# Pairing with a strand edge on a DJ-1/PfpI family protein

An exposed β-strand edge poses two chemical problems at once. Its backbone needs hydrogen-bond partners in the right register, while the oily side chains around it need cover that doesn't bury nearby charges. The target here, a DJ-1/PfpI family protein from Oscillospiraceae, presents such an edge between helices.

Target sequence: MKVLLFLAQGFETMEASVFVDIMGWAGVDAVTCALRKTVTSTFGVSVNAELLLDDVCIDDYDALAIPGGFEEYSFYEDAFSEQAVKLINDFNARAR

Starting 84-residue minibinder: NYEVYIALRNGHAVLIMTDEFYEYLKKKAEESKDNKDLSDFLSELVSAYEKAGDDPVVSIDFKLEKDEDGEVVLRPYAYSVKDQ

Here is the predicted structure of the unmutated complex.
């Protein structure tokens, strides 16, 4: 089983790290993606995403996970971008 | 899906699952009863997915709480985005 983890700029570090750890213990492979190679979490953890959104094939994944975030950290520019909205809508339609 | 964006604006994580992923987690929860923290979280995800009806979306909130011994623990909670 594989879960695609979309990291928007300003994502909550705790939500991403705890989710990845729980998925690992459940035997689920968590693959990170983002709008650009490096994103910075709410309080300054820089993460290199494994994939750019443009390179994602959603049919390779069994779930999509998105950590939340806050406007003060530019989260909404990434999370509500046209590319992110398309990813969310496409995966939701496929999951139905 | 407006419910996804509402959850994200509230600082919750969002999980969108296929039926195959749900069945895998359900099986994993049963197999992991010896690991109560893992089994409880997986069961929360499974329950939230089942309550979602026609929407495959689950909202996840991570809370700091005290356990029975007074120790601070981080507990994940899952629920349908429609029940927020």
């Amino acid at each position: 089983m594989k879960v695609l983890l979309f990291l928007a700029q300003g994502f909550e570090t705790m939500e991403a790290s705890v989710f990845v750890d729980i998925m690992g213990w459940a035997g689920v492979d968590a693959v990170t993606c983002a709008l650009r190679k490096t994103v910075t979490s709410t309080f300054g953890v820089s993460v290199n995403a494994e994939l750019l959104l443009d390179d994602v094939c959603i049919d390779d994944y069994d779930a999509l996970a998105i950590p939340g975030g806050f406007e003060e950290y530019s989260f909404y520019e990434d999370a509500f971008s046209e590319q992110a909205v398309k990813l969310i809508n496409d995966f939701n339609a496929r999951a139905r | 899906n407006y419910e996804v964006y509402i959850a994200l604006r509230n600082g919750h994580a969002v999980l969108i699952m296929t039926d195959e992923f749900y069945e895998y987690l359900k099986k994993k929860a049963e197999e992991s009863k010896d690991n109560k923290d893992l089994s409880d979280f997986l069961s929360e995800l499974v329950s939230a997915y089942e309550k979602a009806g026609d929407d495959p979306v689950v909202s996840i909130d991570f809370k700091l709480e005290k356990d029975e011994d007074g120790e601070v623990v981080l507990r994940p909670y899952a629920y349908s985005v429609k029940d927020q």

The binder's first strand pairs with target D62, L64 and I66, and its helices rest on either side. Each variant is made from the running best and compared with it. All structures and binding outcomes are computed predictions, untested by experiment.

## 1. V14M/F21H

With V14M/F21H, the binder may well bind less avidly, the model suggests. Binder M14 keeps its backbone bond to target I66 and adds packing on I66 and I88. Binder F21 lay against target M1, V28, D62 and A63, and the smaller, more polar histidine loses V28. That could be the cost, though neither substitution is tested alone.

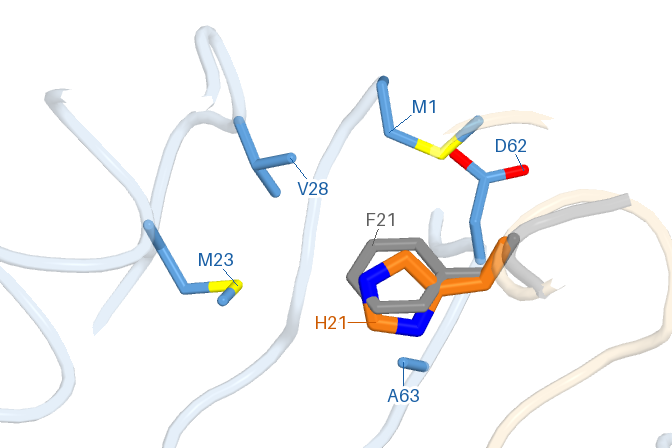
F21H near target M1, V28, D62 and A63, with the old side chain gray, the new one orange and target residues blue. Here and below, any dashes link polar atoms that lie close in one sampled model; only those that persist from model to model count as bonds in the text.

## 2. L42K/F62Y

The L42K/F62Y variant is predicted to bind far less strongly, and has no reliable pose. Binder L42 covered target A26, while binder F62 covered target M14, E15 and V18. Adding a charge and a hydroxyl plausibly makes these surfaces harder to bury.

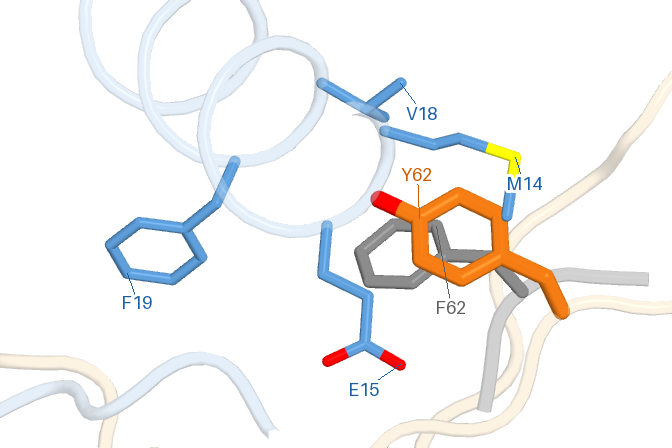
F62Y, laid onto the earlier pose, near target M14, E15, V18 and F19.

## 3. G11E/V14S

With G11E/V14S included, the binder is expected to track the running best closely. Binder position 11 only grazes the target before and after, and S14 keeps the bond to target I66, which needs only backbone atoms. The first helix loses some packing at little apparent cost. The starting design stays.

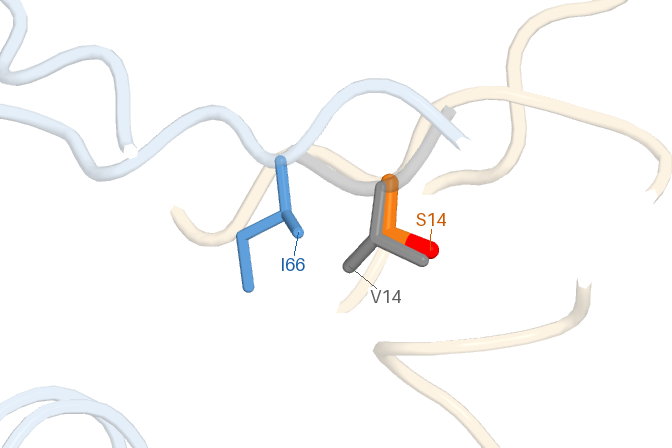
V14S beside target I66.

## 4. Y5K/L15N

Y5K/L15N is predicted to leave the binder much less avid, with no dependable pose. Binder Y5 rested on target F80, V85 and I88, and binder L15 on target F19 and A65. Both patches are hydrophobic, so lysine and asparagine probably repay little of the cost of shedding water.

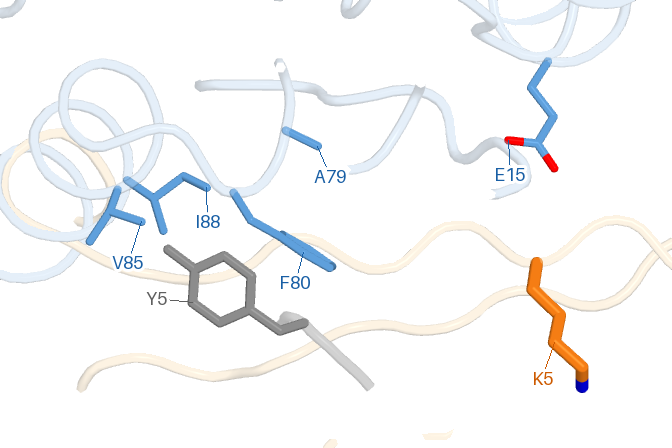
Y5K, laid onto the earlier pose, near target F80, V85 and I88.

## 5. L42E/F62H

The L42E/F62H variant probably binds far less strongly, as the model cannot place it with confidence. Binder position 42 has now failed to hold a pose with either charge facing target A26, but always alongside a more polar ring at binder position 62. The two effects remain entangled.

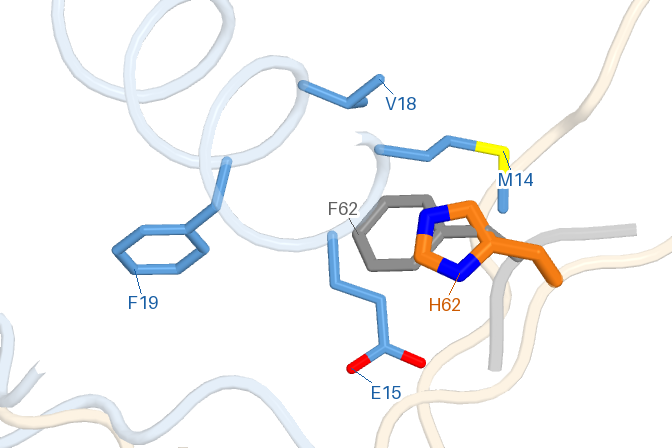
F62H, laid onto the earlier pose, near target M14, E15, V18 and F19.

## 6. R9V/F62L

Carrying R9V/F62L, the binder is predicted to keep pace with the running best. Binder V9 retains arginine's packing on target Y76 and F80 and adds F75. Binder L62 lets go of target E15 but still covers M14 and V18, suggesting that a nonpolar side chain can serve here without a ring. New backbone bonds to target G68 and G69 may offset some loss. Neither substitution is kept.

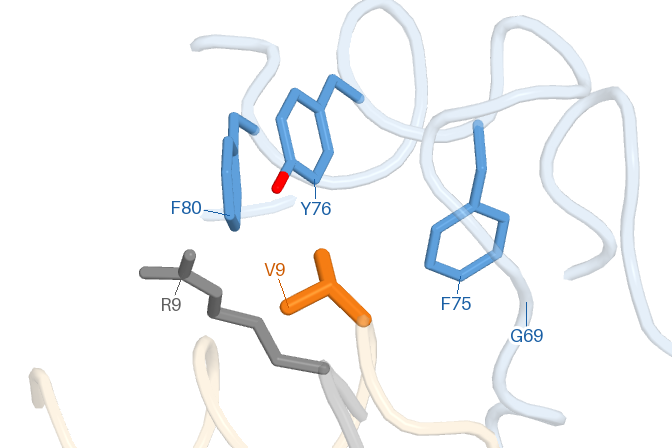
R9V near target G69, F75, Y76 and F80.

## 7. F62Y/L74W

With F62Y/L74W, modelled binding becomes far less avid, and the pose changes. Binder F62 and L74 both covered target M14. Now Y62 hydrogen-bonds to target D21, and W74 merely brushes target W25. The added bulk and polarity may not fit the original site.

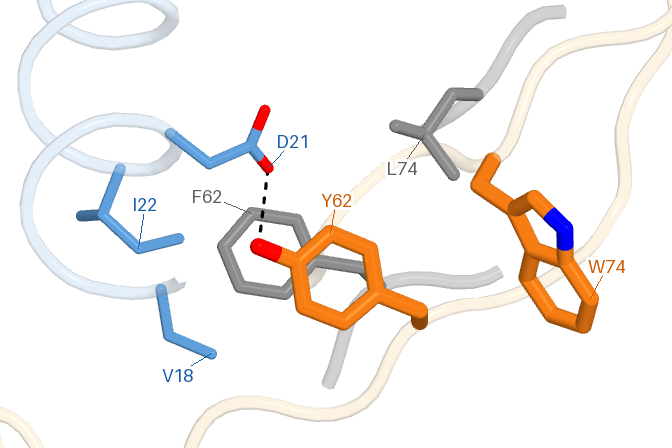
F62Y/L74W, with the old binder laid onto the new pose, near target V18, D21 and I22.

## 8. L8F/L45I

The L8F/L45I variant is expected to bind much less strongly, and no trustworthy pose emerges. Binder L8 sat against target I66, while L45 hardly reached target M23. Both remain hydrophobic, which points to shape: the ring may crowd the strand edge, or the β-branched isoleucine may unsettle its helix.

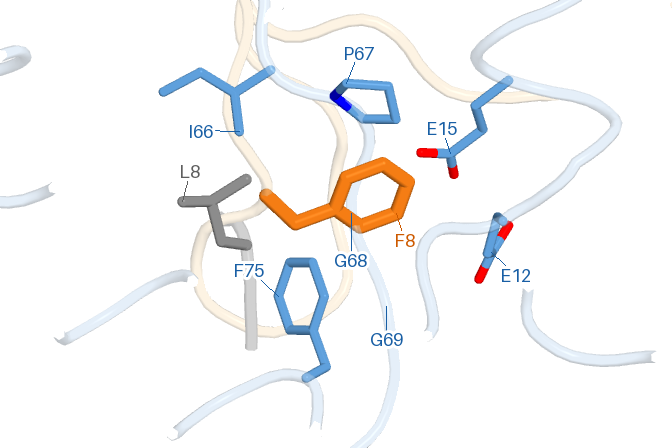
L8F, laid onto the earlier pose, near target I66, P67, G68 and F75.

## 9. L15D/T18I

With L15D/T18I in place, the binder is predicted to fall far behind the running best, without a credible pose. Binder D15 would bring a charge against target F19 and A65. Binder T18 hydrogen-bonded to the backbone of target D62 through its hydroxyl, which isoleucine lacks. Either could undermine the strand pairing.

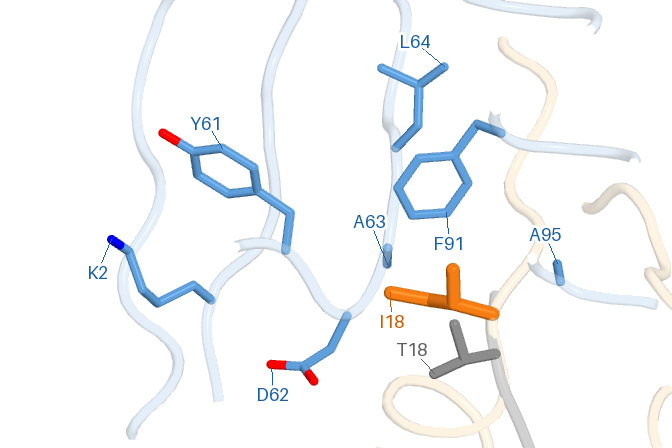
T18I, laid onto the earlier pose, near target D62, A63, L64 and A95.

## 10. L15Q/D55G

L15Q/D55G may well lower avidity, according to the prediction. Binder Q15 still touches target F19 but loses A65, and binder I60 slips off F19. Binder D55 had only skimmed target N92, and glycine makes no lasting contact. Every polar replacement for L15 has come with a setback, suggesting that it needs to be nonpolar.

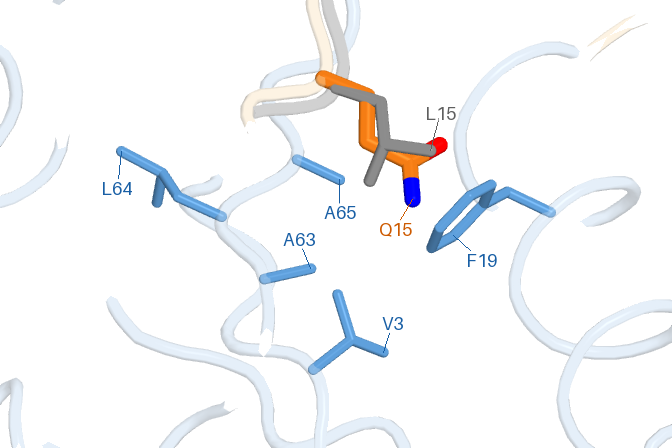
L15Q near target F19, A63, L64 and A65.

## 11. Y5V/V57A

The Y5V/V57A variant is predicted to bind more strongly and becomes the running best. Binder V5 keeps target F80 but gives up V85 and I88, while position 57 stays at the fringe of target N92. Binder N1 gains a hydrogen bond with target N89, perhaps because the helix settles differently. The contacts explain the gain only in part.

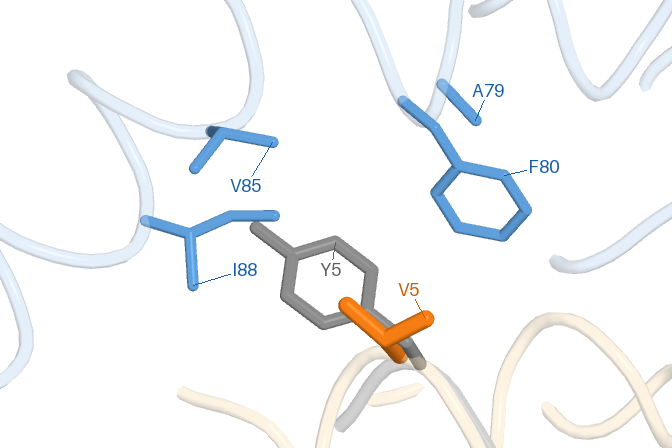
Y5V near target A79, F80, V85 and I88.

## 12. V5F/D19K

With V5F/D19K, the binder is expected to outbind the running best, and both substitutions carry forward. Binder F5 regains target V85 and I88 alongside F80, plausibly offering tyrosine's reach without a hydroxyl to bury. Binder N1 and I16 pick up target N92, although L8 and R9 lose some packing. Binder position 19 has no stable contact, but could contribute indirectly.

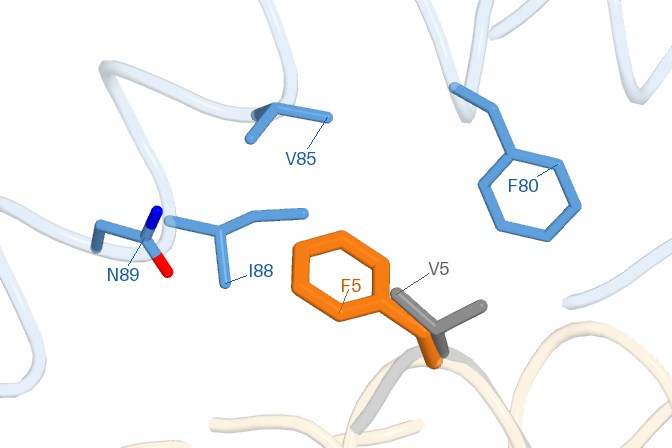
V5F near target F80, V85, I88 and N89.

## 13. A13R/K28E

A13R/K28E is predicted to make binding far less avid. Binder A13 had a backbone hydrogen bond to target E15. Arginine replaces it with salt bridges to E12 and E15, and packs on P67. Meanwhile, binder E28 largely loses lysine's contact with target A26. Salt bridges carry a desolvation cost, and these do not rescue the pair.

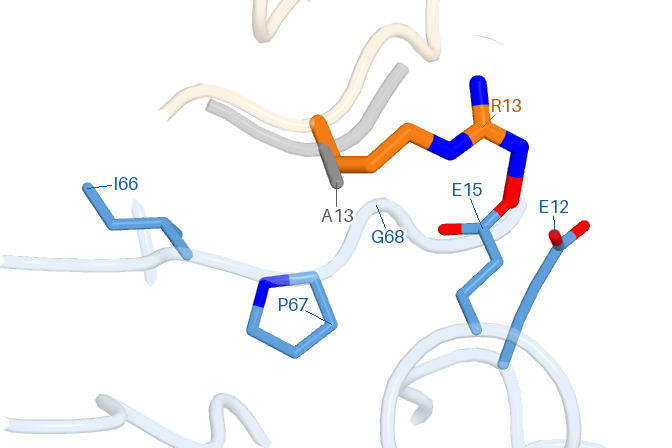
A13R near target E12, E15, I66 and P67.

## 14. N1L/P56L

The N1L/P56L variant probably binds less strongly in the model. Binder N1 hydrogen-bonded to target N89 and N92, whereas leucine can only lean on them. Binder L56 keeps target A95 and R96 but loses N92, and binder I16 leaves L64 and N92. These target amides seem to prefer a polar partner, though losing proline's rigidity may also matter.

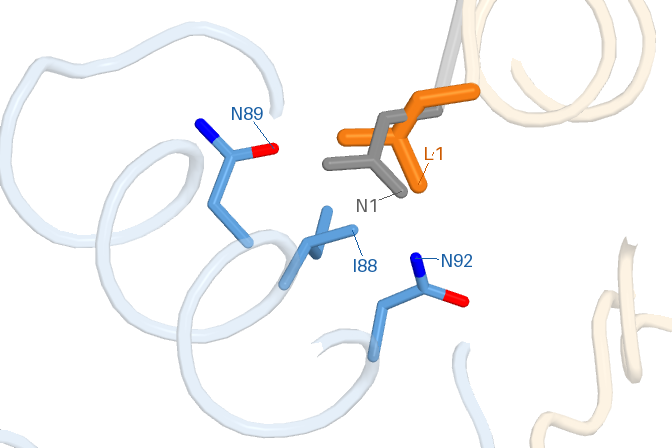
N1L near target I88, N89 and N92.

## 15. I6Q/A52S

With I6Q/A52S included, the binder is predicted to outbind the running best, and takes its place. Neither position touches the target consistently, before or after. Binder R9 recovers target F80, while A13 loses its packing on target E15. The contacts offer no clear explanation.

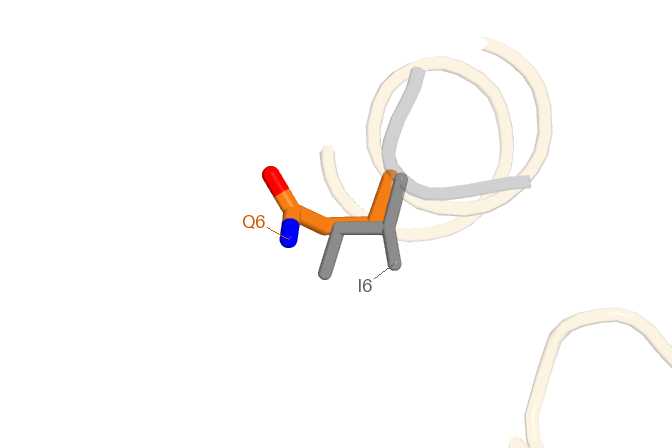
I6Q, with no target residue close enough to be drawn.

## 16. F21R/L74A

With F21R/L74A, the computed result is a less avid binder. Binder R21 forms a salt bridge with target D62 and a hydrogen bond to the backbone of M1, but abandons V28 and A63. Binder A74 still touches target M14. As with histidine at position 21, polar chemistry seems a poor trade for hydrophobic cover.

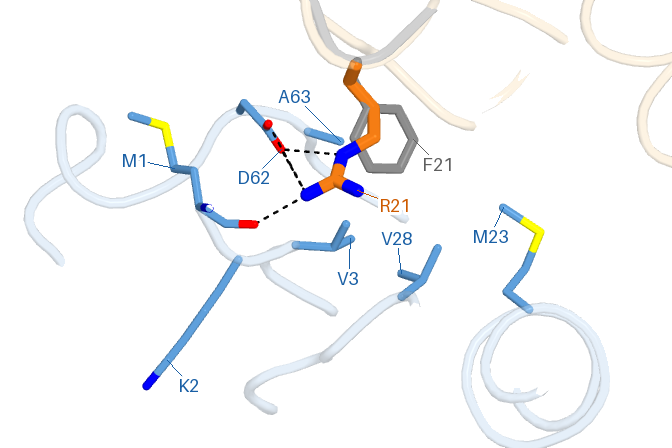
F21R near target M1, V28, D62 and A63.

## 17. R9H/F21W

The R9H/F21W variant is predicted to bind far less strongly. Binder H9 keeps the backbone bond to target Y76 but loses F80. Binder W21 retains all of phenylalanine's partners and adds target M23. The larger ring may strain the fit, or uncovering F80 may be costly, but the contacts don't account for so large a drop.

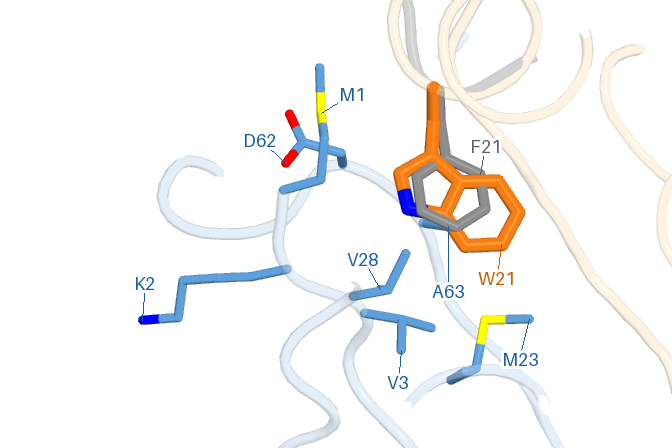
F21W near target M1, M23, V28, D62 and A63.

## What this target wants

The best design is variant 15, which carries Y5F/I6Q/D19K/A52S/V57A relative to the start. Its interface is modelled with confidence, and its predicted binding is far better than the starting design's.

Final sequence: NYEVFQALRNGHAVLIMTKEFYEYLKKKAEESKDNKDLSDFLSELVSAYEKSGDDPAVSIDFKLEKDEDGEVVLRPYAYSVKDQ

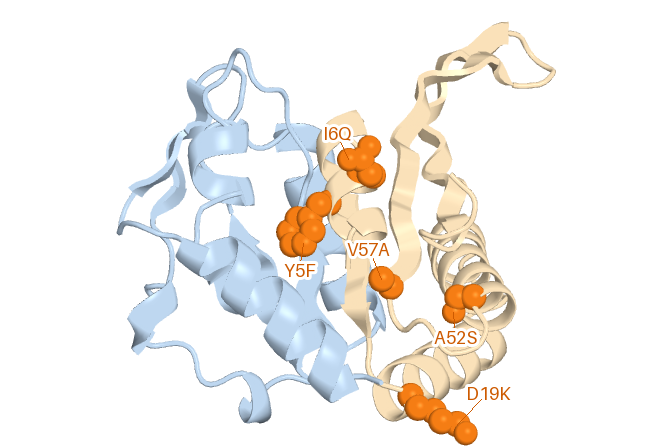
The final complex, with the target pale blue, the binder pale orange and side chains that differ from the start as orange spheres.

The predictions favor a paired strand surrounded by well-fitted hydrophobic side chains. Binder V14, I16 and T18 supply backbone bonds to target I66, L64 and D62, with some side-chain freedom at position 14. On one flank, binder F5, L8 and R9 cover the patch around target F80, with phenylalanine at position 5 reaching V85 and I88. On the other, binder L15 covers target F19 and A65, F21 fits between M1, V28 and A63, and L42 rests on A26. Binder position 62 suits phenylalanine or leucine against target V18.

Polar groups are favored at the rim, where binder N1 meets target N89 and N92, and the T18 hydroxyl meets the D62 backbone. Because substitutions came in pairs, the warnings are inferences: avoid polar or charged side chains at binder positions 15, 21, 42 and 62, avoid extra bulk at 8, 21 and 74, and don't give up hydrophobic cover to gain a salt bridge.